A binder for this site on immunity protein 26 of a Ralstonia polymorphic toxin system faces a mixed chemical problem. Aromatic and aliphatic side chains on the target's strands lie among loops bearing both nonpolar and charged groups. Covering the former releases ordered water, whereas covering the latter is costly unless polar partners are supplied.

The target sequence is MSSHTYKEGDVFFVPLGGGECALGVVARANRKKGIVVGYLFKGFPENAPDYTTLDLAADCIVKILRFEDLALTKGNLPIVFHLKDWHAEEWPIPKFVREDPFTKRACFVSYADDDPSIELGEEPFAGNPMDYPKAGLAGAGFVEKLLAKLPT

The starting design, a 92-residue minibinder of three helices, is ETFEQLRAEFNRWAIISRVVIYLVARGGPFRRRAAEARRRLDRLREEFEPIFAELERRVDALARAGDADDAREARRVLEELKRQTFALLESQ

Predicted complex (target, then binder):
């Protein structure tokens, strides 16, 4: 089995099927622990023969996810480009939300800015859980499943 | 390599290039200043050129394999993709 490399600033392709695709950016990575925080962009037709009608500025759905790197290392999310002017501070890592599935109580979860494998702590939650990425570590195949469920 | 494989790659690259142009022009979740965006887009043009050159080499290889009708169509699609991609870059 081939092992594919990746680094911060890499752009990867997310095949969704059904005539849609998405792209992701590796915003933070711990290659040793195999943990990544990615920015995910959905809303693109996979087969777009009319290249002039795509308006990227208005309609991209952006999601942030902390996930296991297995899909990247197996080549299921192939690296297609690298952003050479990569500056991690332009890609902030927000607080995440951990919600208890039974009590529905929520807290903010912070991860270290330079190491997505390190959870720094929890804080009292304030706000709308829908405005924050879900805390935890998404497993293999979850990136594709998450994006396939989103409208657009 | 077949024409179908090349067409799929052209379509994939069409989407990738547009998203990459968006990411470079805008930056992450915050909007770049226009002058900084222009400078980064000018560098991005240089990065796209060898990618298109490689796609041209793959079309040339298809032509040498004796698939003349397929190679002619692949070249037409590639030239249109290049034209649209660089026009988008300039319009940002």
């Amino acid at each position: 089995m081939s092992s594919h490399t990746y680094k911060e600033g890499d752009v990867f392709f997310v095949p969704l099927g059904g005539g849609e695709c998405a792209l992701g950016v590796v915003a933070r990575a711990n290659r040793k622990k195999g943990i990544v925080v990615g920015y995910l962009f959905k809303g693109f037709p996979e087969n777009a023969p009319d290249y002039t009608t795509l308006d990227l500025a208005a309609d991209c759905i952006v999601k942030i996810l902390r996930f296991e790197d297995l899909a990247l290392t197996k080549g299921n999310l192939p690296i297609v480009f690298h952003l050479k002017d990569w500056h991690a501070e332009e890609w902030p890592i927000p607080k995440f939300v951990r919600e208890d599935p039974f009590t529905k109580r929520a807290c903010f979860v912070s991860y270290a800015d330079d190491d997505p494998s390190i959870e720094l702590g929890e804080e009292p939650f304030a706000g709308n859980p829908m405005d924050y990425p879900k805390a935890g570590l998404a497993g293999a195949g979850f990136v594709e499943k998450l994006l396939a469920k989103l409208p657009t | 390599e077949t024409f179908e494989q090349l067409r799929a790659e052209f379509n994939r690259w069409a989407i990738i290039s547009r998203v990459v142009i968006y990411l470079v022009a805008r930056g992450g979740p915050f909007r770049r200043r226009a002058a900084e965006a222009r400078r980064r887009l000018d560098r991005l043009r240089e990065e796209f050129e060898p990618i298109f050159a490689e796609l041209e080499r793959r079309v040339d290889a298809l032509a040498r394999a004796g698939d003349a009708d397929d190679a002619r169509e692949a070249r037409r699609v590639l030239e249109e993709l290049k034209r649209q991609t660089f026009a988008l870059l300039e319009s940002q």

All structures and binding outcomes here are computational predictions, not experimental measurements. Each variant is made from and compared with the reference, the best design up to that point, and every edit is to the binder.

## Variant 1

Relative to the reference, R40K/E47I/L81I is predicted to bind worse. In helix 2, Arg40 forms a salt bridge with target Glu90 and hydrogen-bonds to the backbone of target Asp85. Lysine keeps the charge but only grazes this loop, perhaps for lack of the broad guanidinium group. Ile47 retains target Phe81 but loses target Lys84, while Ile81 still meets target Tyr51. Either change in helix 2 could be responsible.

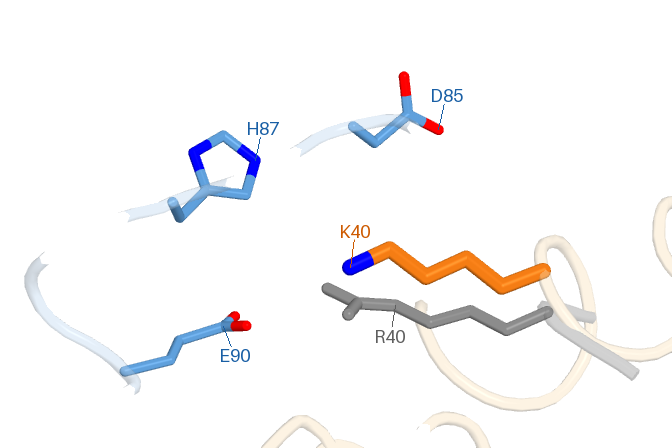
R40K beside target Asp85, His87 and Glu90, with the old side chain gray, the new one orange and target residues blue. Throughout, dashed lines are the polar contacts of just the one model drawn; a bond that most other predictions lack is treated as absent in the text.

## Variant 2

D69E is expected to leave complex formation unaffected, and the reference stands. This helix 3 position has no lasting contact with the target as either residue, and the added methylene preserves the charge.

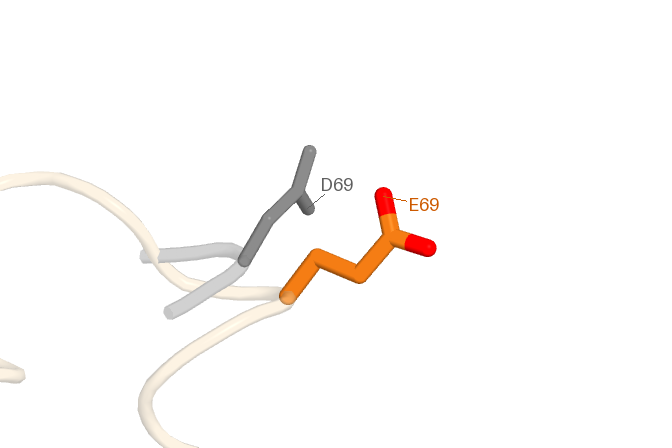
D69E, with no target residue near enough to draw.

## Variant 3

Comparing R40I/E47L/I51M with the reference, predicted binding gives a large advantage to the reference. The variant cannot be placed reliably on the target, so its contacts are unknown. Aliphatic residues cannot reproduce the polar bonds of Arg40, and the other edits alter side chains resting against target Phe81; these effects may compound.

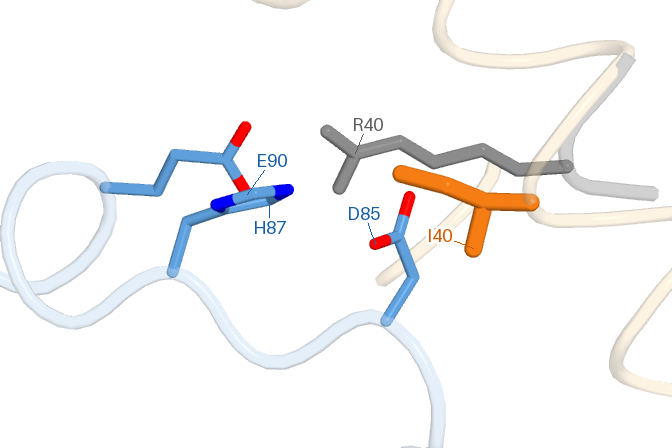
R40I, with target Asp85, His87 and Glu90.

## Variant 4

I15F/R18P/Y22V is predicted to bind worse than the reference. In helix 1, Phe15 keeps target Cys21 and Phe44 and exchanges target Glu46 for Leu23. Pro18 loses the arginine's hydrogen bond to the target Tyr51 backbone and its reach to target Leu54 and Leu56, while Val22 keeps target Leu56 but not Ala57. Proline, lacking an amide hydrogen, may also distort the helix, which would fit the loss of packing at the unedited Arg12.

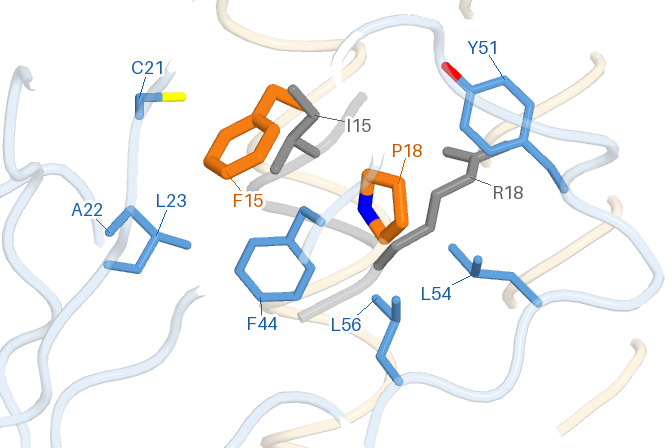
I15F and R18P among target Cys21, Leu23, Phe44, Tyr51, Leu54 and Leu56.

## Variant 5

R12G/L23V/R40F is expected to disfavor complex formation strongly. No trustworthy bound arrangement emerges. In the reference, Arg12 lies against target Phe13, and binder Leu23 against target Phe41 and Trp91. Glycine removes the first side chain, valine shortens the second, and Phe40 offers the acidic loop no charge. Any of these could contribute.

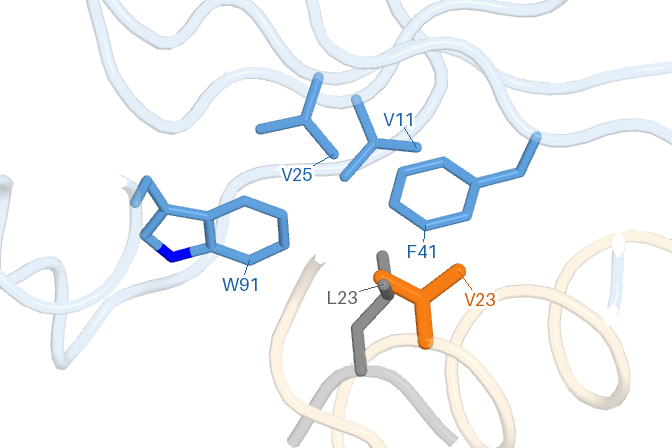
L23V, with target Val11, Val25, Phe41 and Trp91.

## Variant 6

Between I16P/R40G and the reference, the predicted binding advantage lies heavily with the reference. Again the model finds no convincing complex. Ile16 normally covers target Leu23 and Val80 from the middle of helix 1, where proline is likely to be disruptive. Gly40 both removes the arginine's polar bonds and may loosen helix 2.

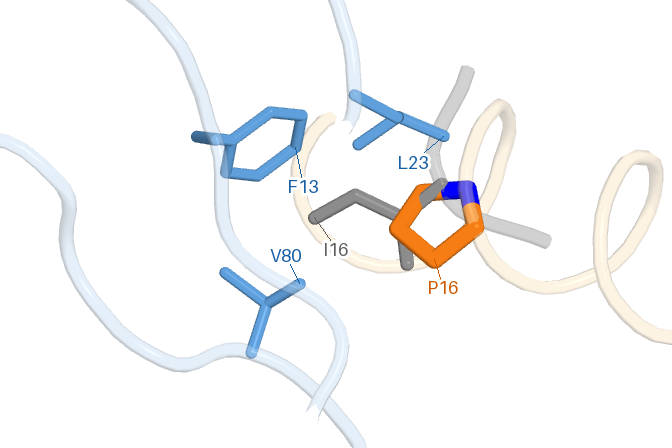
I16P, with target Phe13, Leu23 and Val80.

## Variant 7

Relative to the reference, E56D is predicted to bind about the same, and it is not retained. Neither acid engages the target from this helix 2 position. Binder Ile51 loses contact with target Phe81, apparently at little cost.

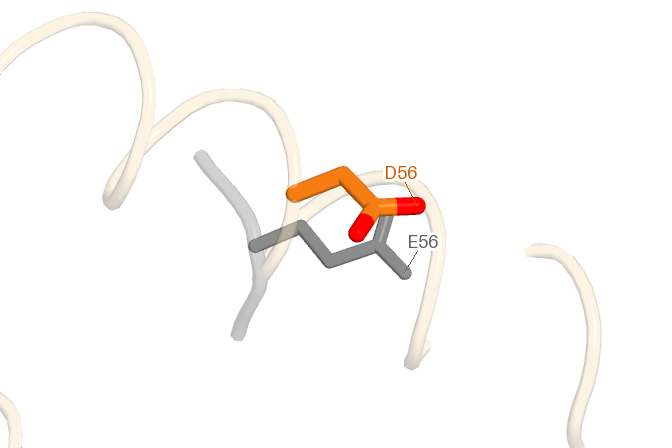
E56D, with no target residue within drawing distance.

## Variant 8

E36A/E47D/D69E is expected to favor complex formation strongly and becomes the reference. Asp47 keeps the glutamate's contacts with target Phe81 and Lys84 and adds a salt bridge to that lysine, suggesting that the shorter side chain positions its carboxylate better. Ala36 and Glu69 make no sustained target contact.

Elsewhere, Val20 gains target Leu83 and Phe30 gains target Tyr39, while Arg32 loses its salt bridge to target Glu90 and Arg40 its backbone hydrogen bond. Since D69E alone was neutral, the other edits are the likelier causes, but no variant separates them.

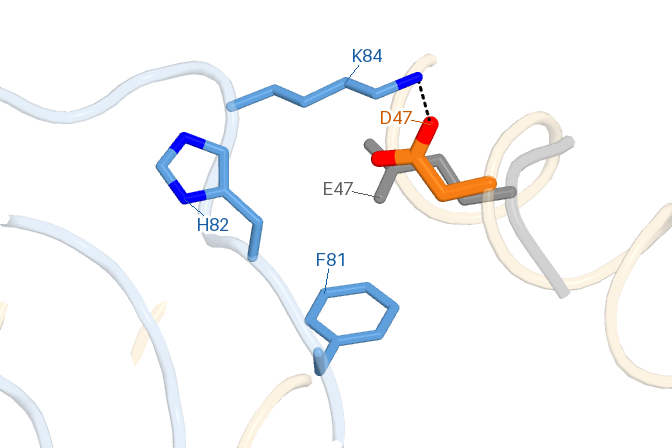
E47D beside target Phe81, His82 and Lys84.

## Variant 9

For V20I/F30E, predicted binding gives a large advantage to the reference. Ile20, though larger than valine, keeps target Phe81 and loses Leu83. In the loop after helix 1, Phe30 rests against target Tyr39 and Pro92, whereas glutamate only brushes the proline. Replacing a ring with a carboxylate plausibly suits this nonpolar patch poorly, though V20I may share the cost.

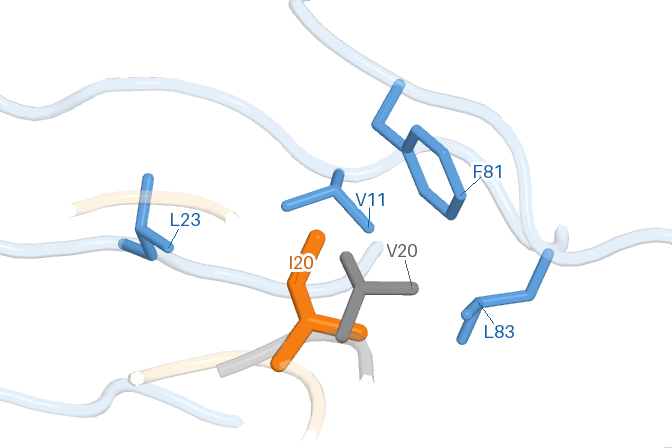
V20I, with target Val11, Leu23, Phe81 and Leu83.

## Variant 10

V20F/Y22F/L44I is predicted to bind far worse than the reference. Phe20 adds target Val11, and Phe22 reaches target Leu56, which Tyr22 no longer holds in the present reference. However, Ile44 loses the leucine's contact with target Phe81, and Phe30 shifts from target Tyr39 and Pro92 to Trp91. The bulk at position 20 may displace its neighbors, with the new contacts failing to compensate.

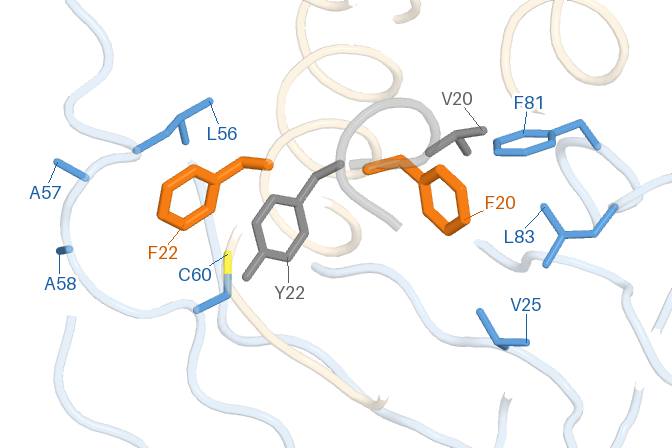
V20F and Y22F, with target Val25, Leu56, Ala57, Cys60, Phe81 and Leu83.

## Variant 11

L55F is expected to disfavor complex formation by a wide margin. Neither residue at this helix 2 position contacts the target persistently, and the only loss is between Val20 and target Leu83. The contacts do not explain so large an effect; the ring may disturb packing among the binder's own helices.

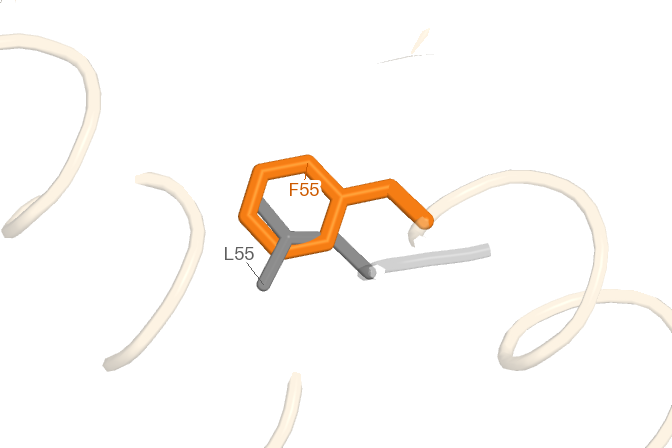
L55F, with no target residue close enough to show.

## Variant 12

Set against N11F/Y22W/R43H, the reference has the advantage in predicted binding. Phe11 spreads over the target loop from Pro45 to Ala48 and onto Tyr51, but gives up the asparagine's hydrogen bond to the target Glu46 backbone. Trp22 reaches target Phe41 and Cys60. His43, shorter than arginine and mostly neutral, loses the salt bridge to target Asp85, and binder Ile16 and Val20 also lose some packing. The added aromatic surface seems not to repay these losses.

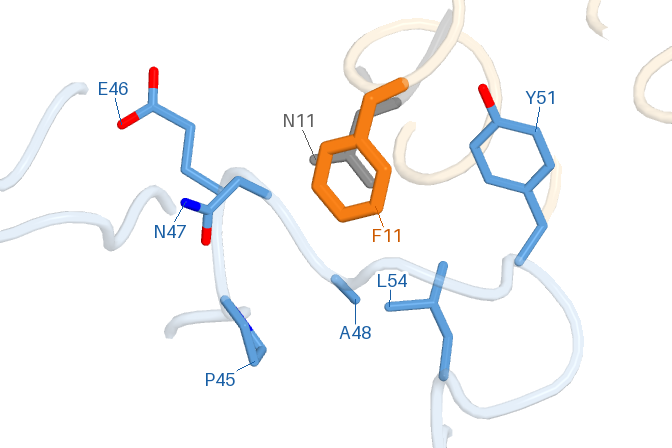
N11F against target Pro45, Glu46, Asn47, Ala48 and Tyr51.

## Variant 13

Relative to the reference, V77I is predicted to bind much the same and is not carried forward. Val77 in helix 3 meets target Tyr51, which isoleucine touches only marginally. This contact appears to be peripheral.

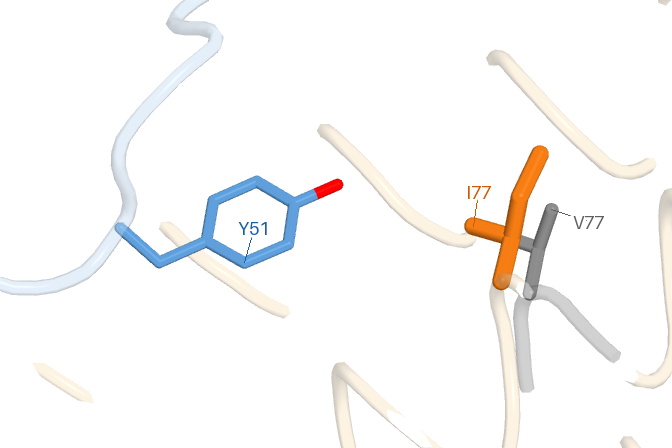
V77I beside target Tyr51.

## Variant 14

Y22M/P50E is expected to favor complex formation and becomes the reference. Met22 settles against target Leu56, where tyrosine had no stable hold; a flexible nonpolar chain may adapt well to this edge. Glu50 stays clear of the target, but removing a proline may regularize helix 2. Neither edit can be credited alone. Val20 loses target Leu83 here too, so that contact seems dispensable.

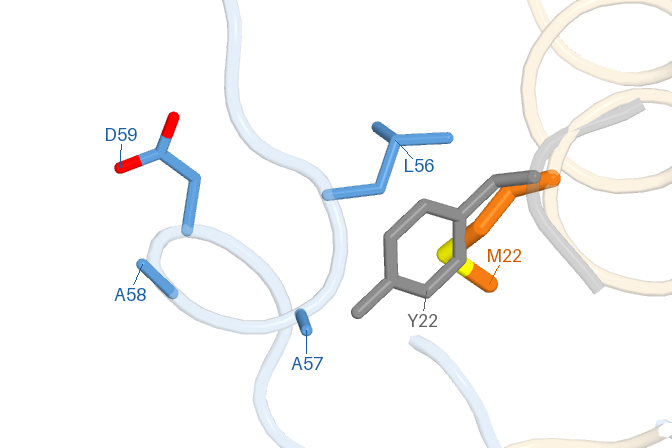
Y22M, with target Leu56, Ala57, Ala58 and Asp59.

## Variant 15

I16V/R18H and the reference are roughly tied in predicted binding, so the reference stays. Val16 keeps target Val80 and trades target Leu23 for Phe81. His18 hydrogen-bonds to the target Tyr51 backbone and reaches target Leu54 and Leu56, as arginine did in the starting design. Both edits may be tolerated, or their effects may cancel.

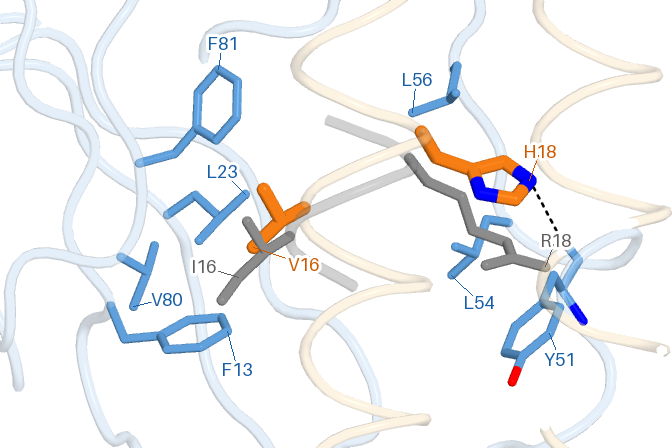
R18H and I16V, with target Leu23, Tyr51, Leu54, Leu56, Val80 and Phe81.

## Variant 16

R31G is predicted to bind better than the reference and replaces it. Neither residue at this loop position holds the target, and no contacts change elsewhere, so they offer no explanation. Glycine may permit a backbone conformation that seats the neighboring Pro29 and Phe30 with less strain.

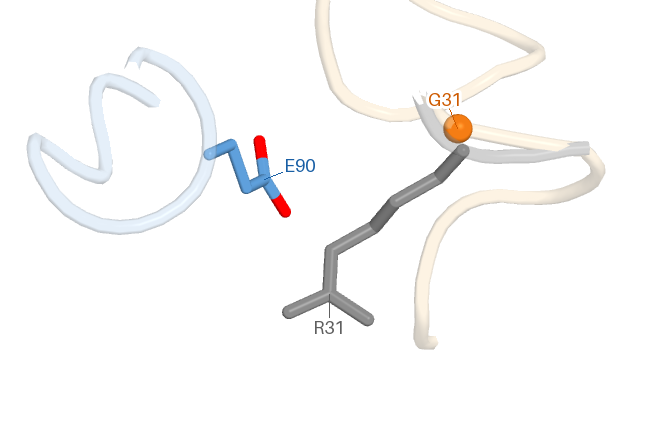
R31G, with target Glu90.

## Variant 17

R18F/F30R/Q84L is expected to disfavor complex formation markedly. Phe18 exchanges the arginine's present contact, target Ala48, for target Tyr51, Leu54 and Leu56, and Leu84 adds target Thr52 to Tyr51. In the loop, Arg30 keeps target Pro92 but loses Tyr39, and Pro29 loses target Phe41. Together with variant 9, this suggests that charge of either sign substitutes poorly for the ring at position 30, although neither variant isolates it.

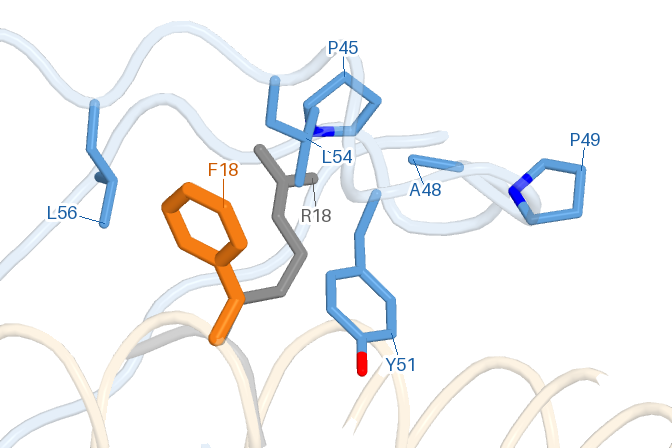
R18F, with target Ala48, Tyr51, Leu54 and Leu56.

## Variant 18

For R12E/V20T/A87K, the predicted binding advantage goes by a large margin to the reference. Glu12 still meets target Phe13, Thr20 touches target Leu83 as well as Phe81, and Lys87 remains off the interface, so lost contacts do not account for the result. Burying the threonine hydroxyl among nonpolar groups may be costly, as may bringing a carboxylate to an aromatic ring.

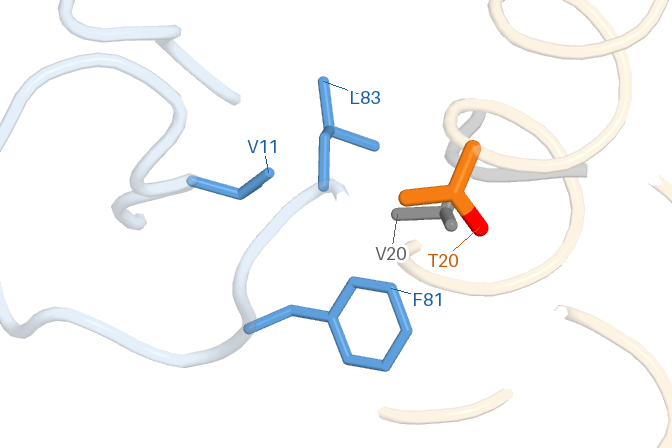
V20T beside target Val11, Phe81 and Leu83.

## The resulting design and its site

The best design overall is variant 16, which carries Y22M/R31G/E36A/E47D/P50E/D69E. It is predicted to bind far better than the starting design, with a confidently modelled interface.

Its sequence is ETFEQLRAEFNRWAIISRVVIMLVARGGPFGRRAAAARRRLDRLREDFEEIFAELERRVDALARAGDAEDAREARRVLEELKRQTFALLESQ

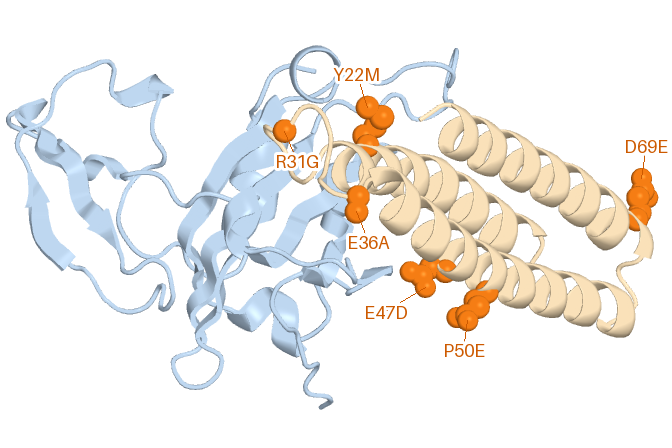
The whole final complex, with the target pale blue, the binder pale orange and side chains that differ from the start as orange spheres.

The predictions favor a nonpolar center built from helix 1. Binder Ile15, Ile16 and Val19 cover target Cys21, Leu23, Phe44 and Val80, while Trp13, Val20, Leu44, Phe48 and Ile51 gather around target Phe81. Position 20 appears to want a small nonpolar residue, since every variant with a larger or more polar one fares much worse, albeit alongside other edits. Binder Leu23, Pro29 and an aromatic residue at position 30 extend this surface over target Tyr39, Phe41, Trp91 and Pro92. Methionine at position 22 suits target Leu56, and Arg12 lies against target Phe13.

At the rim, the predictions favor complementary charges of suitable reach: Arg40 for target Glu90, Arg43 for target Asp85 and Asp47 for target Lys84. Away from the interface they favor glycine over arginine at position 31 and leucine over phenylalanine at position 55, each tested as a single edit. They weigh against proline within helix 1, charge at position 30, replacing the arginines at 40 and 43, and adding aromatic bulk at the expense of interactions already in place.